A nanobody against a DUF3887 domain-containing protein: residue-level changes at the interface

The surface that the binder covers combines a helical face with a neighbouring strand. On the helical side, the target shows a mixture of greasy residues (I69, I73, L77), acids (E60, E68) and polar amides (Q72, Q76). On the strand side it offers F119, Y120, F121 and V122, with I104 close by and P123 just beyond. The target is a DUF3887 domain-containing protein from Flavobacterium kingsejongi, and the binder is a nanobody, a single antibody domain that makes contact mainly through three loops, CDR1 to CDR3. Nothing here has been measured at the bench: the structures are computed models, and each effect is judged by how a structure prediction model rates the interface. Residue numbers simply count along each chain as written, and do not follow an antibody numbering scheme.

Target sequence: MLTINHLLEMKKLFILSFVLLSTLCYSQAEETGKAFITTLFGKKDMAKSITYLDATISSELTKENLGEIIQQIEGQLGKFKSIISVKKEGSVFYYYSDFEKAKIDIQLSFTEANKINGFYFVPHEEK

Starting binder sequence: QVQLVESGGGLVQAGDSLTLSCAASGRTSGILAMGWFRQHPGKEREFVASISWSSGSTYYADSVKGRFTISRDDVKNMVYLQMNSLKPEDTAVYYCAAPSFLASPELWPILGYWGQGTQVTVSS

Computed backbone of the complex, before any changes:
């Protein structure tokens, strides 16, 4: 027989579970973005890099043209060194990244399935 | 590699119109955006206008809104800047630019391909 106290405890459990699931989803997206950036710019593994992308952008970023894009970016920024820090703003993650010739943000956004559906370079802004 | 070549600059009177063209060649299938910057004498390059290839969305600096229009021709890989109601302060070298990957205009100086520039001079 359910009482008011049992109903409140069940609601608390649902709320806690939702918060935990939401936190795990954000942490999973952040780690996916780190893995993508290091695979793409660090290891230069184009075949693996493509696997992180959602179909909406992987149709434009093939293995062949992604390699050529990275070569062009390295010519302009130098080699990738590291991710300095990561900041989340809303549904978007900003990876403050250190290249030989510049420090910039790599902006990534994700589908609910943790696939990258947005990939963009922006200036780093202190916040 | 992408090569950009501007044309259409010249000497005009205040109030005149002028159309700049930019031809893109080389690896143009990967072009994601193109735009125009200008450099006034003794100043750094400043953003003028850009167009996204996928969406066709256009962006303008406040100083040119309502007077300048950017457009594109996907088949010819051309970008145009229609400049109306020209003022002496529009006098500059105009550069066509394209980013090597999607980037905000502030990063195009370090992540972009650039043309050689075309001079626009507006006399009063």

In the starting model, CDR3 does most of the work. Binder residue F101 sits among target residues I69, I73, F119 and F121, while L107 packs against I104, F121, V122 and P123. L111 reaches L77 and F121. The backbone of L102 and S104 hydrogen-bonds with the backbone of F121, and Y113 meets Q72. From CDR1, R27 forms a salt bridge with E68. This design is the first template; each step changes the current template, and a change is carried forward only if the prediction improves.

The first step is S104F, in the middle of CDR3. S104 hydrogen-bonds through its backbone to target residues Y120 and F121, and its own side chain is small. The mutation is predicted to destabilize the complex with the target, and by a large margin, so S104 stays. The model no longer settles on a reliable placement for the binder, which leaves no new contacts to read. A plausible reason is that the large aromatic ring is too bulky for a position held so close to the strand.

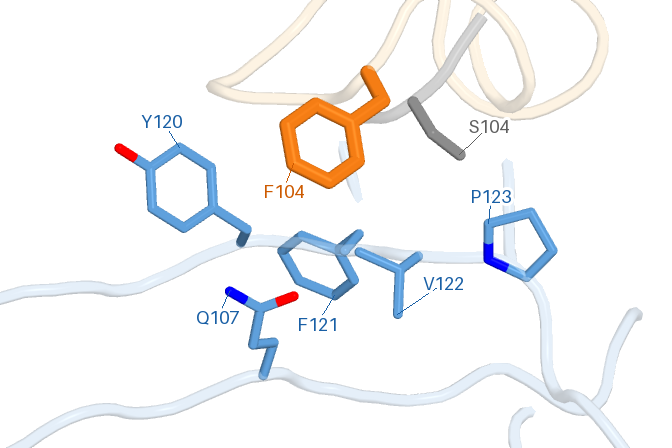
S104F, with the old side chain in gray, the new one in orange and target residues including Y120, F121 and V122 in blue. Here and below, any dashes link polar atoms that lie close in one sampled model; a bond that most other predictions lack is treated as absent in the text.

The next step turns to the far end of CDR3 with L111A. L111 lays its greasy side chain against L77 and F121 of the target. The predicted consequence is weakened binding, and the template is kept. Again the model gives no trustworthy arrangement of the two chains. Alanine is nonpolar too, but much smaller, so the likely loss is hydrophobic surface against L77 and F121.

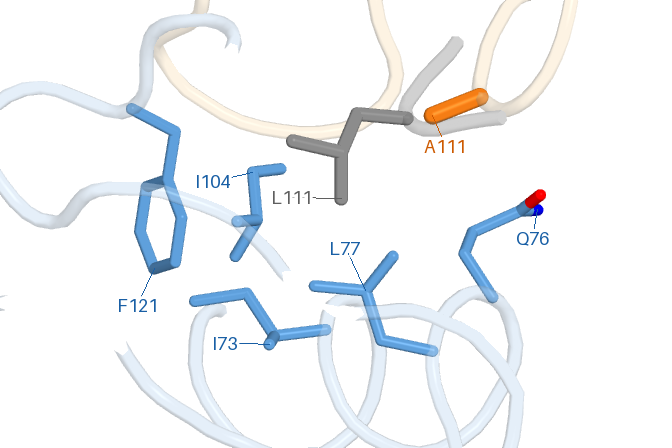
L111A, shown with target residues I73, L77 and F121 among those drawn.

S104 is then revisited with S104A, which trims the side chain instead of enlarging it. The serine still has its backbone hydrogen bonds to Y120 and F121. This mutation is predicted to enhance binding, and A104 enters the template. The backbone bond with F121 persists, the one to Y120 is no longer seen, and the alanine now packs against V122. A small nonpolar group probably suits this greasy neighbour better than a hydroxyl does.

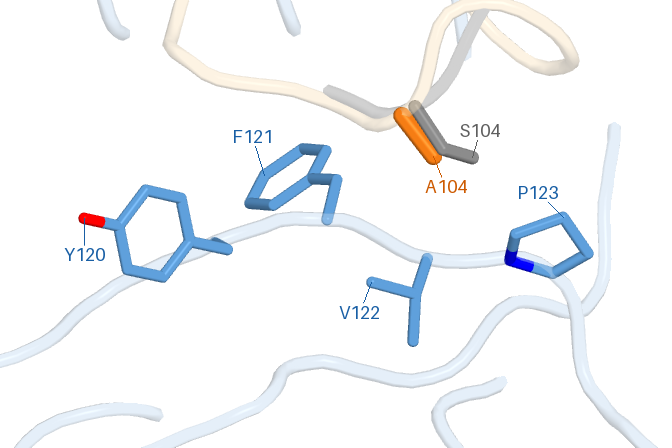
S104A, shown with target residues Y120, F121, V122 and P123.

In CDR2, S52R replaces a small polar residue that has no steady contact with the target. The complex is predicted to be stabilized, and R52 is carried forward. The arginine forms a salt bridge with E60 and a hydrogen bond to Y120, while S29 in CDR1 gains a hydrogen bond to E68. There is a price elsewhere, as L111 loses its packing on I73 and Y113 its hydrogen bond to Q72. The simplest reading is that a positive charge is well placed beside the acidic E60.

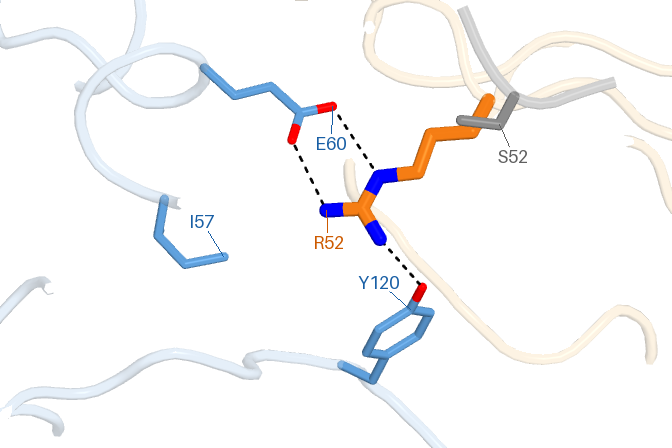
S52R, shown with target residues I57, E60 and Y120.

L32N moves to CDR1. In the current template, L32 packs on E60, L61 and I69 of the target. Binding is predicted to be greatly reduced, and the leucine is retained. N32 makes no steady contact, and the effects spread: S29 loses its bond to E68, R52 its salt bridge with E60, and S54 its packing on E60, although L111 regains I73. A polar amide is probably a poor substitute for leucine beside L61 and I69.

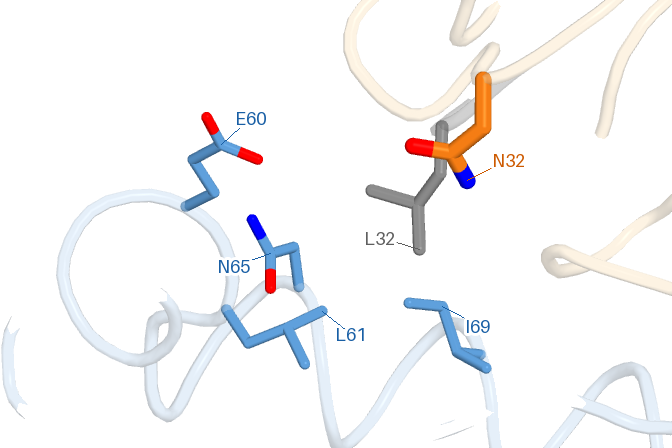
L32N, shown with target residues E60, L61, N65 and I69.

L102F tests an aromatic ring in CDR3, where L102 packs on Y120 and shares a backbone hydrogen bond with F121. The prediction is a strongly destabilized complex, so L102 remains. Yet F102 keeps both of those contacts and adds packing on F119. The losses lie around it: S54 no longer hydrogen-bonds to E60, A103 leaves F121, and E106 leaves P123. The bulkier ring may disturb its neighbours, though the contacts alone do not fully account for so large a drop.

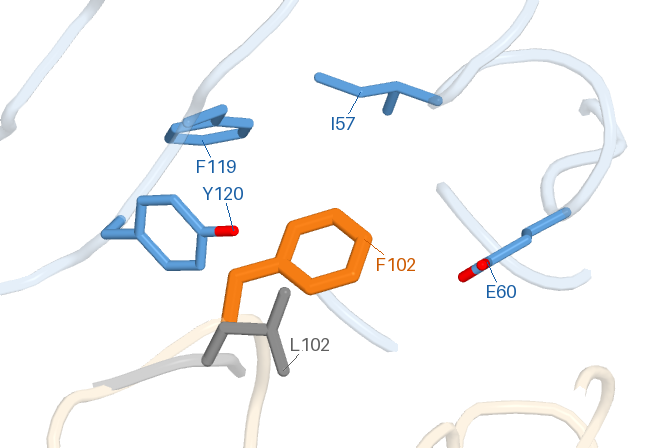
L102F, shown with target residues I57, E60, F119 and Y120.

Two mutations come together in L32P/L111V. L32 packs on E60, L61 and I69, and L111 on L77 and F121. The predicted consequence is weakened binding, and neither change is kept. P32 has no steady contact, while V111 holds L77, picks up Q76 and loses F121. S29, S54 and F101 also give up contacts with E68, E60 and L61 respectively. Both replacements carry less greasy surface than leucine, which may be the common cause, but the pair cannot show how much each contributes.

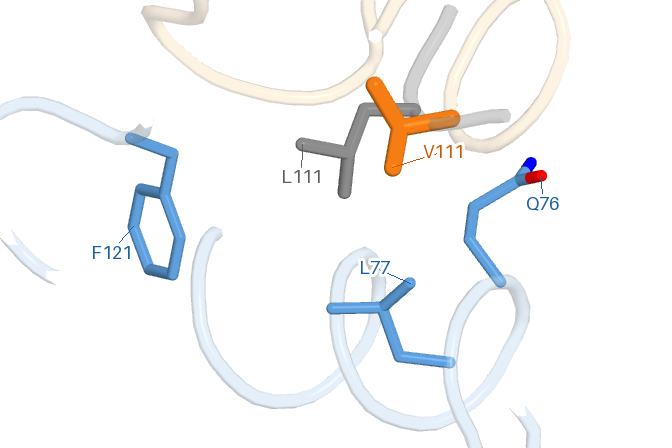
L111V, from the double mutation L32P/L111V, shown with target residues Q76, L77 and F121.

G30S adds a small polar side chain to CDR1, at a glycine that only grazes N65, E68 and I69. Binding is predicted to improve, and S30 joins the template. The new serine touches the same three residues just as lightly and comes within reach of Q72. So slight a change in contacts does not explain the gain. A small hydroxyl is at least compatible with the polar residues nearby, but that is as far as the model takes us.

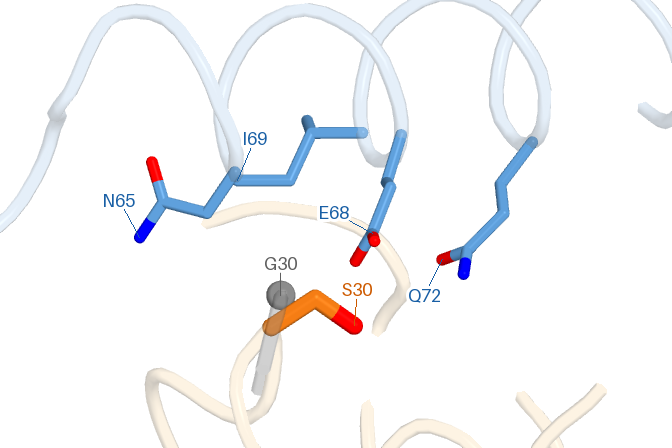
G30S, shown with target residues N65, E68, I69 and Q72.

With A104L, the position that now holds alanine receives a larger greasy side chain. A104 packs on V122 and keeps its backbone hydrogen bond with F121. The complex is predicted to be severely destabilized, and the alanine stays. No dependable placement of the binder emerges. Since leucine is as nonpolar as alanine, size is the likelier problem, and that also fits the prediction for phenylalanine here.

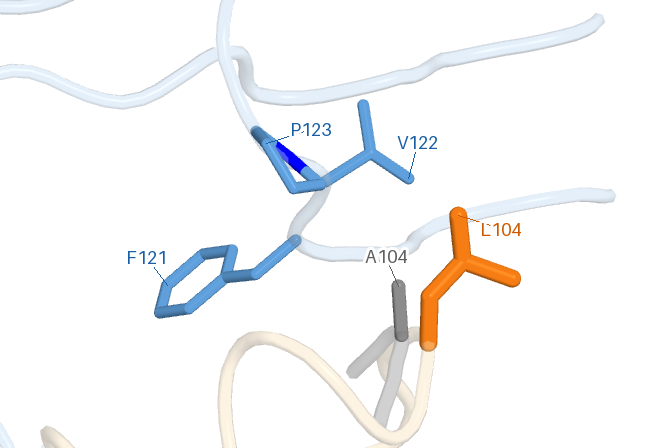
A104L, laid onto the earlier design's pose, with target residues F121, V122 and P123.

L111R puts a long, positively charged side chain where L111 packs on L77 and F121. The predicted consequence is much weaker binding, and the template is unchanged. The two chains are not docked with any confidence, so no replacement contacts can be named. Arginine is as long as the position could ask for, but its charge is probably unwelcome next to such greasy residues.

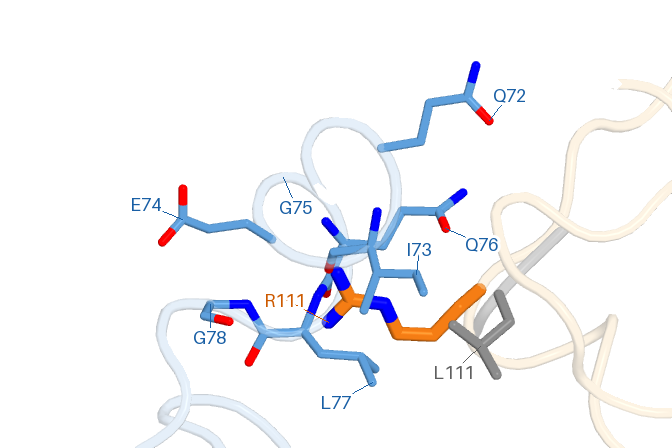
L111R, laid onto the earlier design's pose, with target residues including I73, Q76 and L77.

R52M returns to CDR2 and exchanges the arginine, with its salt bridge to E60 and hydrogen bond to Y120, for an uncharged side chain of moderate length. The prediction is reduced binding, and R52 is kept. M52 finds no steady contact. L32 also loses L61 and I69, and S54 loses its packing on E60, while L111 gains I73. This supports the idea that charge, more than reach alone, is what made arginine useful beside E60.

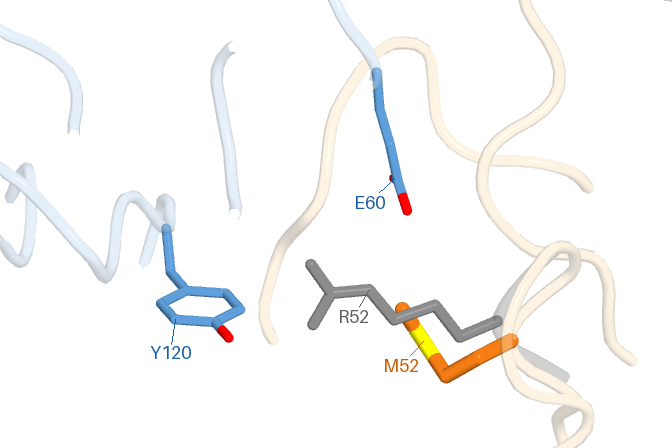
R52M, shown with target residues E60 and Y120.

A103G removes the only side-chain carbon from a CDR3 residue that packs on F121. The complex is predicted to be strongly destabilized, and A103 remains. The model loses its grip on how the binder sits. Glycine cannot offer F121 the small nonpolar contact that alanine does, and it also makes the loop more flexible; either could contribute.

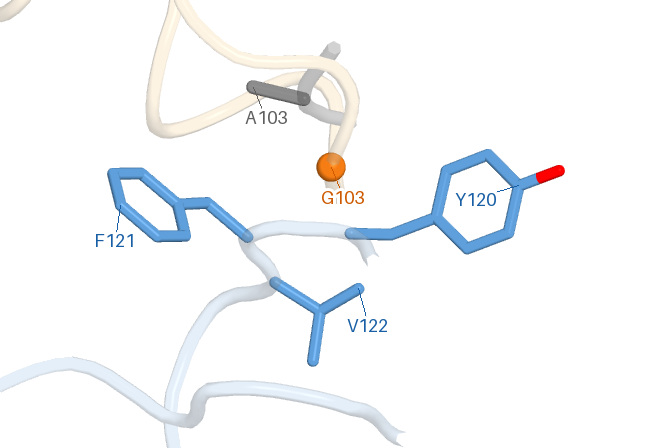
A103G, laid onto the earlier design's pose, with target residues Y120, F121 and V122.

F101P acts on the most buried-looking contact of CDR3, where F101 packs on L61, I69, I73, F119 and F121. Binding is predicted to fall sharply, and the phenylalanine is retained. With proline, no convincing binding arrangement is found. Proline has no aromatic ring and far less surface to spend on this greasy cluster, which is probably enough to explain much of the loss.

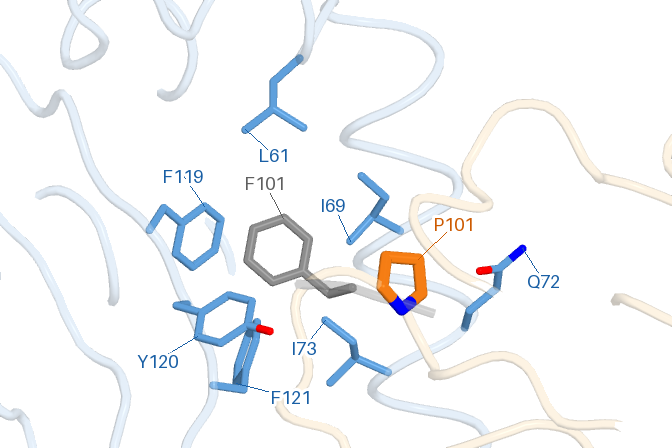
F101P, shown with target residues including I69, I73, F119 and F121.

G112D introduces an acid near the end of CDR3, where G112 hydrogen-bonds to Q76 through its backbone. The predicted consequence is a large loss of binding, so the glycine stays. D112 has no steady contact. S100 shifts its hydrogen bond from Q76 to Q72, S30 packs on E68 and A103 gains a backbone bond to Y120, but L32 leaves L61 and R52 loses Y120. The likely difficulty is a larger, charged side chain where there was none.

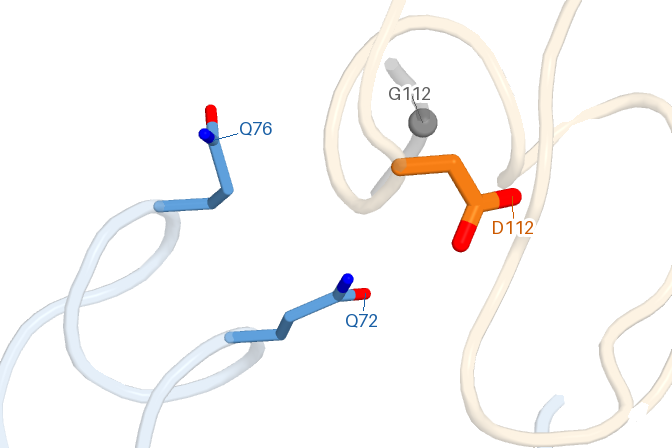
G112D, shown with target residues Q72 and Q76.

G112L tries a greasy side chain at the same glycine, again starting from the backbone hydrogen bond to Q76. The complex is predicted to be greatly destabilized, and G112 is kept. This time the bond to Q76 survives. R27 gains a salt bridge with E64 and S30 a hydrogen bond to E68, but L32 loses L61 and I69, and S100 loses Q76. As an uncharged side chain also fares badly, bulk seems a likely part of the trouble.

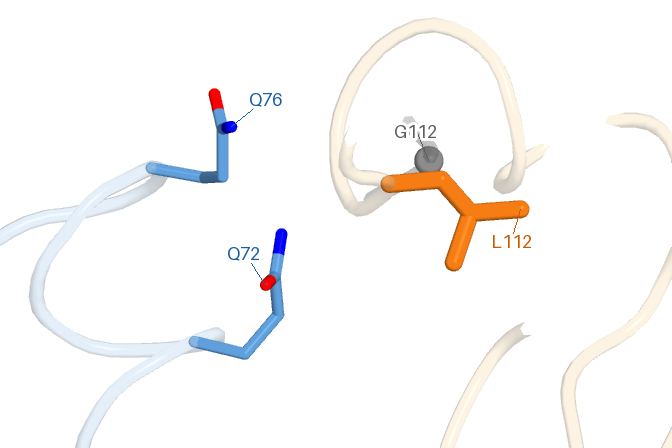
G112L, shown with target residues Q72 and Q76.

P99L/L102Y changes two CDR3 positions at once. P99 has no steady contact with the target, and L102 packs on Y120 while sharing a backbone hydrogen bond with F121. Binding is predicted to be enhanced, and both mutations enter the template. Y102 keeps the earlier contacts and adds packing and a hydrogen bond to E60; L99 only brushes Q72. Nearby, A98 gains a backbone hydrogen bond to Q72, and S30 and S100 pack on E68. In exchange, L32 gives up L61 and I69, and R52 its salt bridge with E60. Tyrosine's hydroxyl probably lets it meet the acid as well as the ring of Y120, but the gain belongs to the pair, since neither change was tried alone.

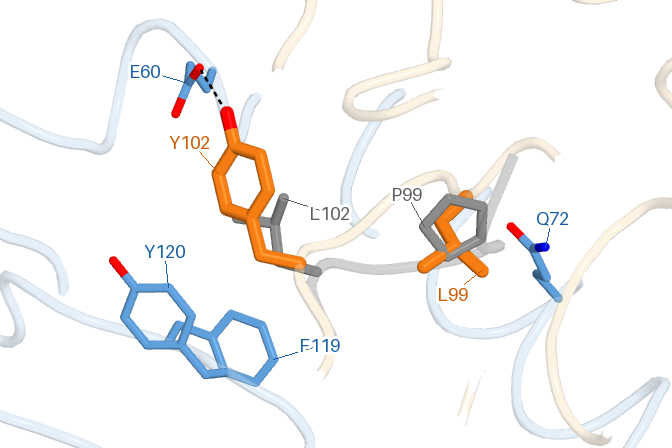
P99L/L102Y, shown with target residues E60, Q72, F119 and Y120.

F101L asks whether another greasy side chain can replace the ring at position 101, which in the new template packs on I69, Q72, I73 and F121. The prediction is weakened binding, and F101 stays. Strikingly, L101 touches the same four residues. The differences lie nearby: S100 loses its packing on I69 and a hydrogen bond to Q72, Y102 its packing on E60, and I110 gains L77. Leucine may simply fill this greasy site less well than a broad aromatic ring.

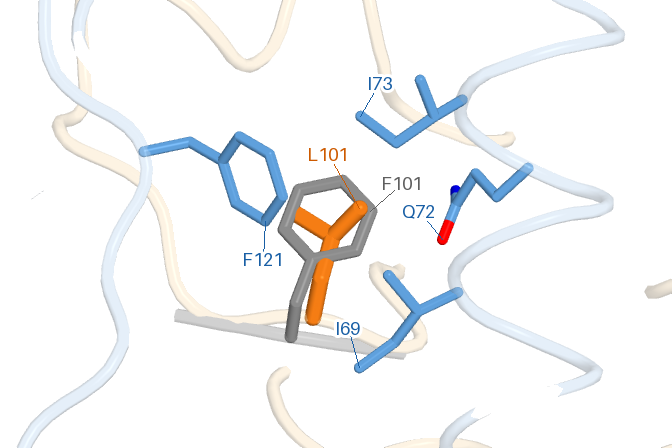
F101L, shown with target residues I69, Q72, I73 and F121.

G112A adds the smallest possible side chain to the glycine whose backbone hydrogen-bonds to Q76. The complex with the target is predicted to be essentially unchanged, and the glycine is kept. A112 retains the bond to Q76, and no other contact shifts. One methyl group is apparently small enough to be tolerated here, in contrast to leucine and aspartate.

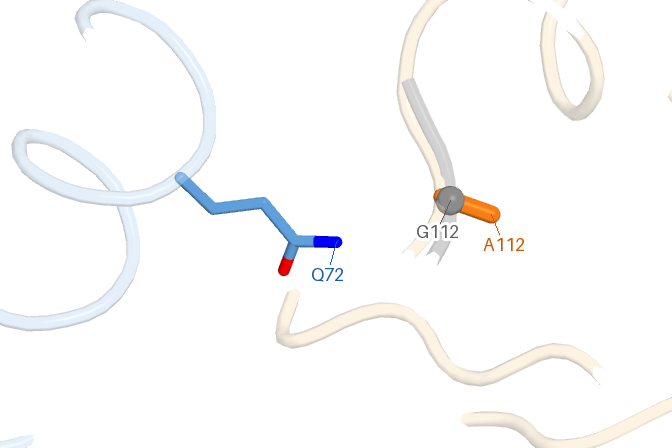
G112A, shown with target residue Q72.

The best design overall is therefore the template carrying G30S, S52R, P99L, L102Y and S104A. It is predicted to bind far better than the starting nanobody, though whether it does so in reality is unknown.

Final binder sequence: QVQLVESGGGLVQAGDSLTLSCAASGRTSSILAMGWFRQHPGKEREFVASIRWSSGSTYYADSVKGRFTISRDDVKNMVYLQMNSLKPEDTAVYYCAALSFYAAPELWPILGYWGQGTQVTVSS

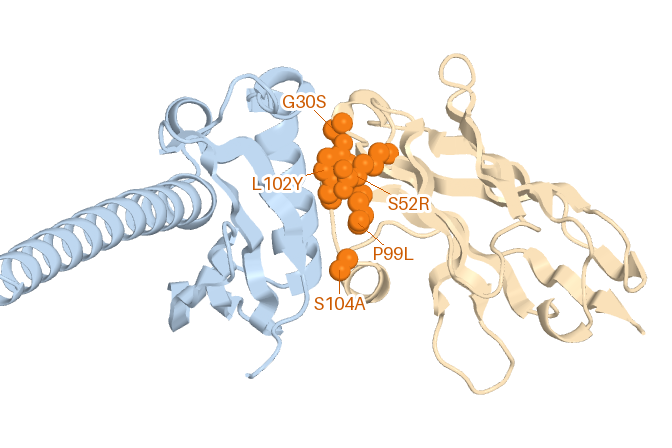
The whole final complex, with the target in pale blue, the binder in pale orange and the side chains that differ from the start as orange spheres.

Taken together, the predictions favor a binder that presses a greasy CDR3 against this target and surrounds it with a few well-placed polar contacts. At the centre, position 101 wants phenylalanine, facing I69, I73 and F121; leucine is a weaker stand-in and proline a poor one. Position 111 wants leucine near I73 and L77, since alanine and arginine both fare worse, and valine did so in a pair that leaves its own share uncertain. L107, never varied, appears to anchor the other end against I104, F121, V122 and P123.

Close to the strand, small residues are favored. Alanine suits position 104, where phenylalanine and leucine are strongly disfavored, and position 103 needs at least alanine's methyl group beside F121. Position 112 accepts glycine or alanine but not leucine or aspartate.

Around this core, the target's acids reward complementary partners. R27 pairs with E68 throughout. Arginine at position 52 was favored over serine and methionine when it could reach E60, although in the final model Y102 and S54 hold E60 and R52 no longer makes a steady contact. Tyrosine at 102 looks promising where phenylalanine did not, but it arrived with P99L and in a slightly different template, so its own contribution is unproven. Leucine at position 32 was clearly preferred to asparagine, even though its contacts fade in the final model. Serine at position 30 helps for reasons the contacts do not reveal. What to avoid is clearer: bulk at 104 and 112, charge at 111, and any loss of greasy surface at 101 or 111.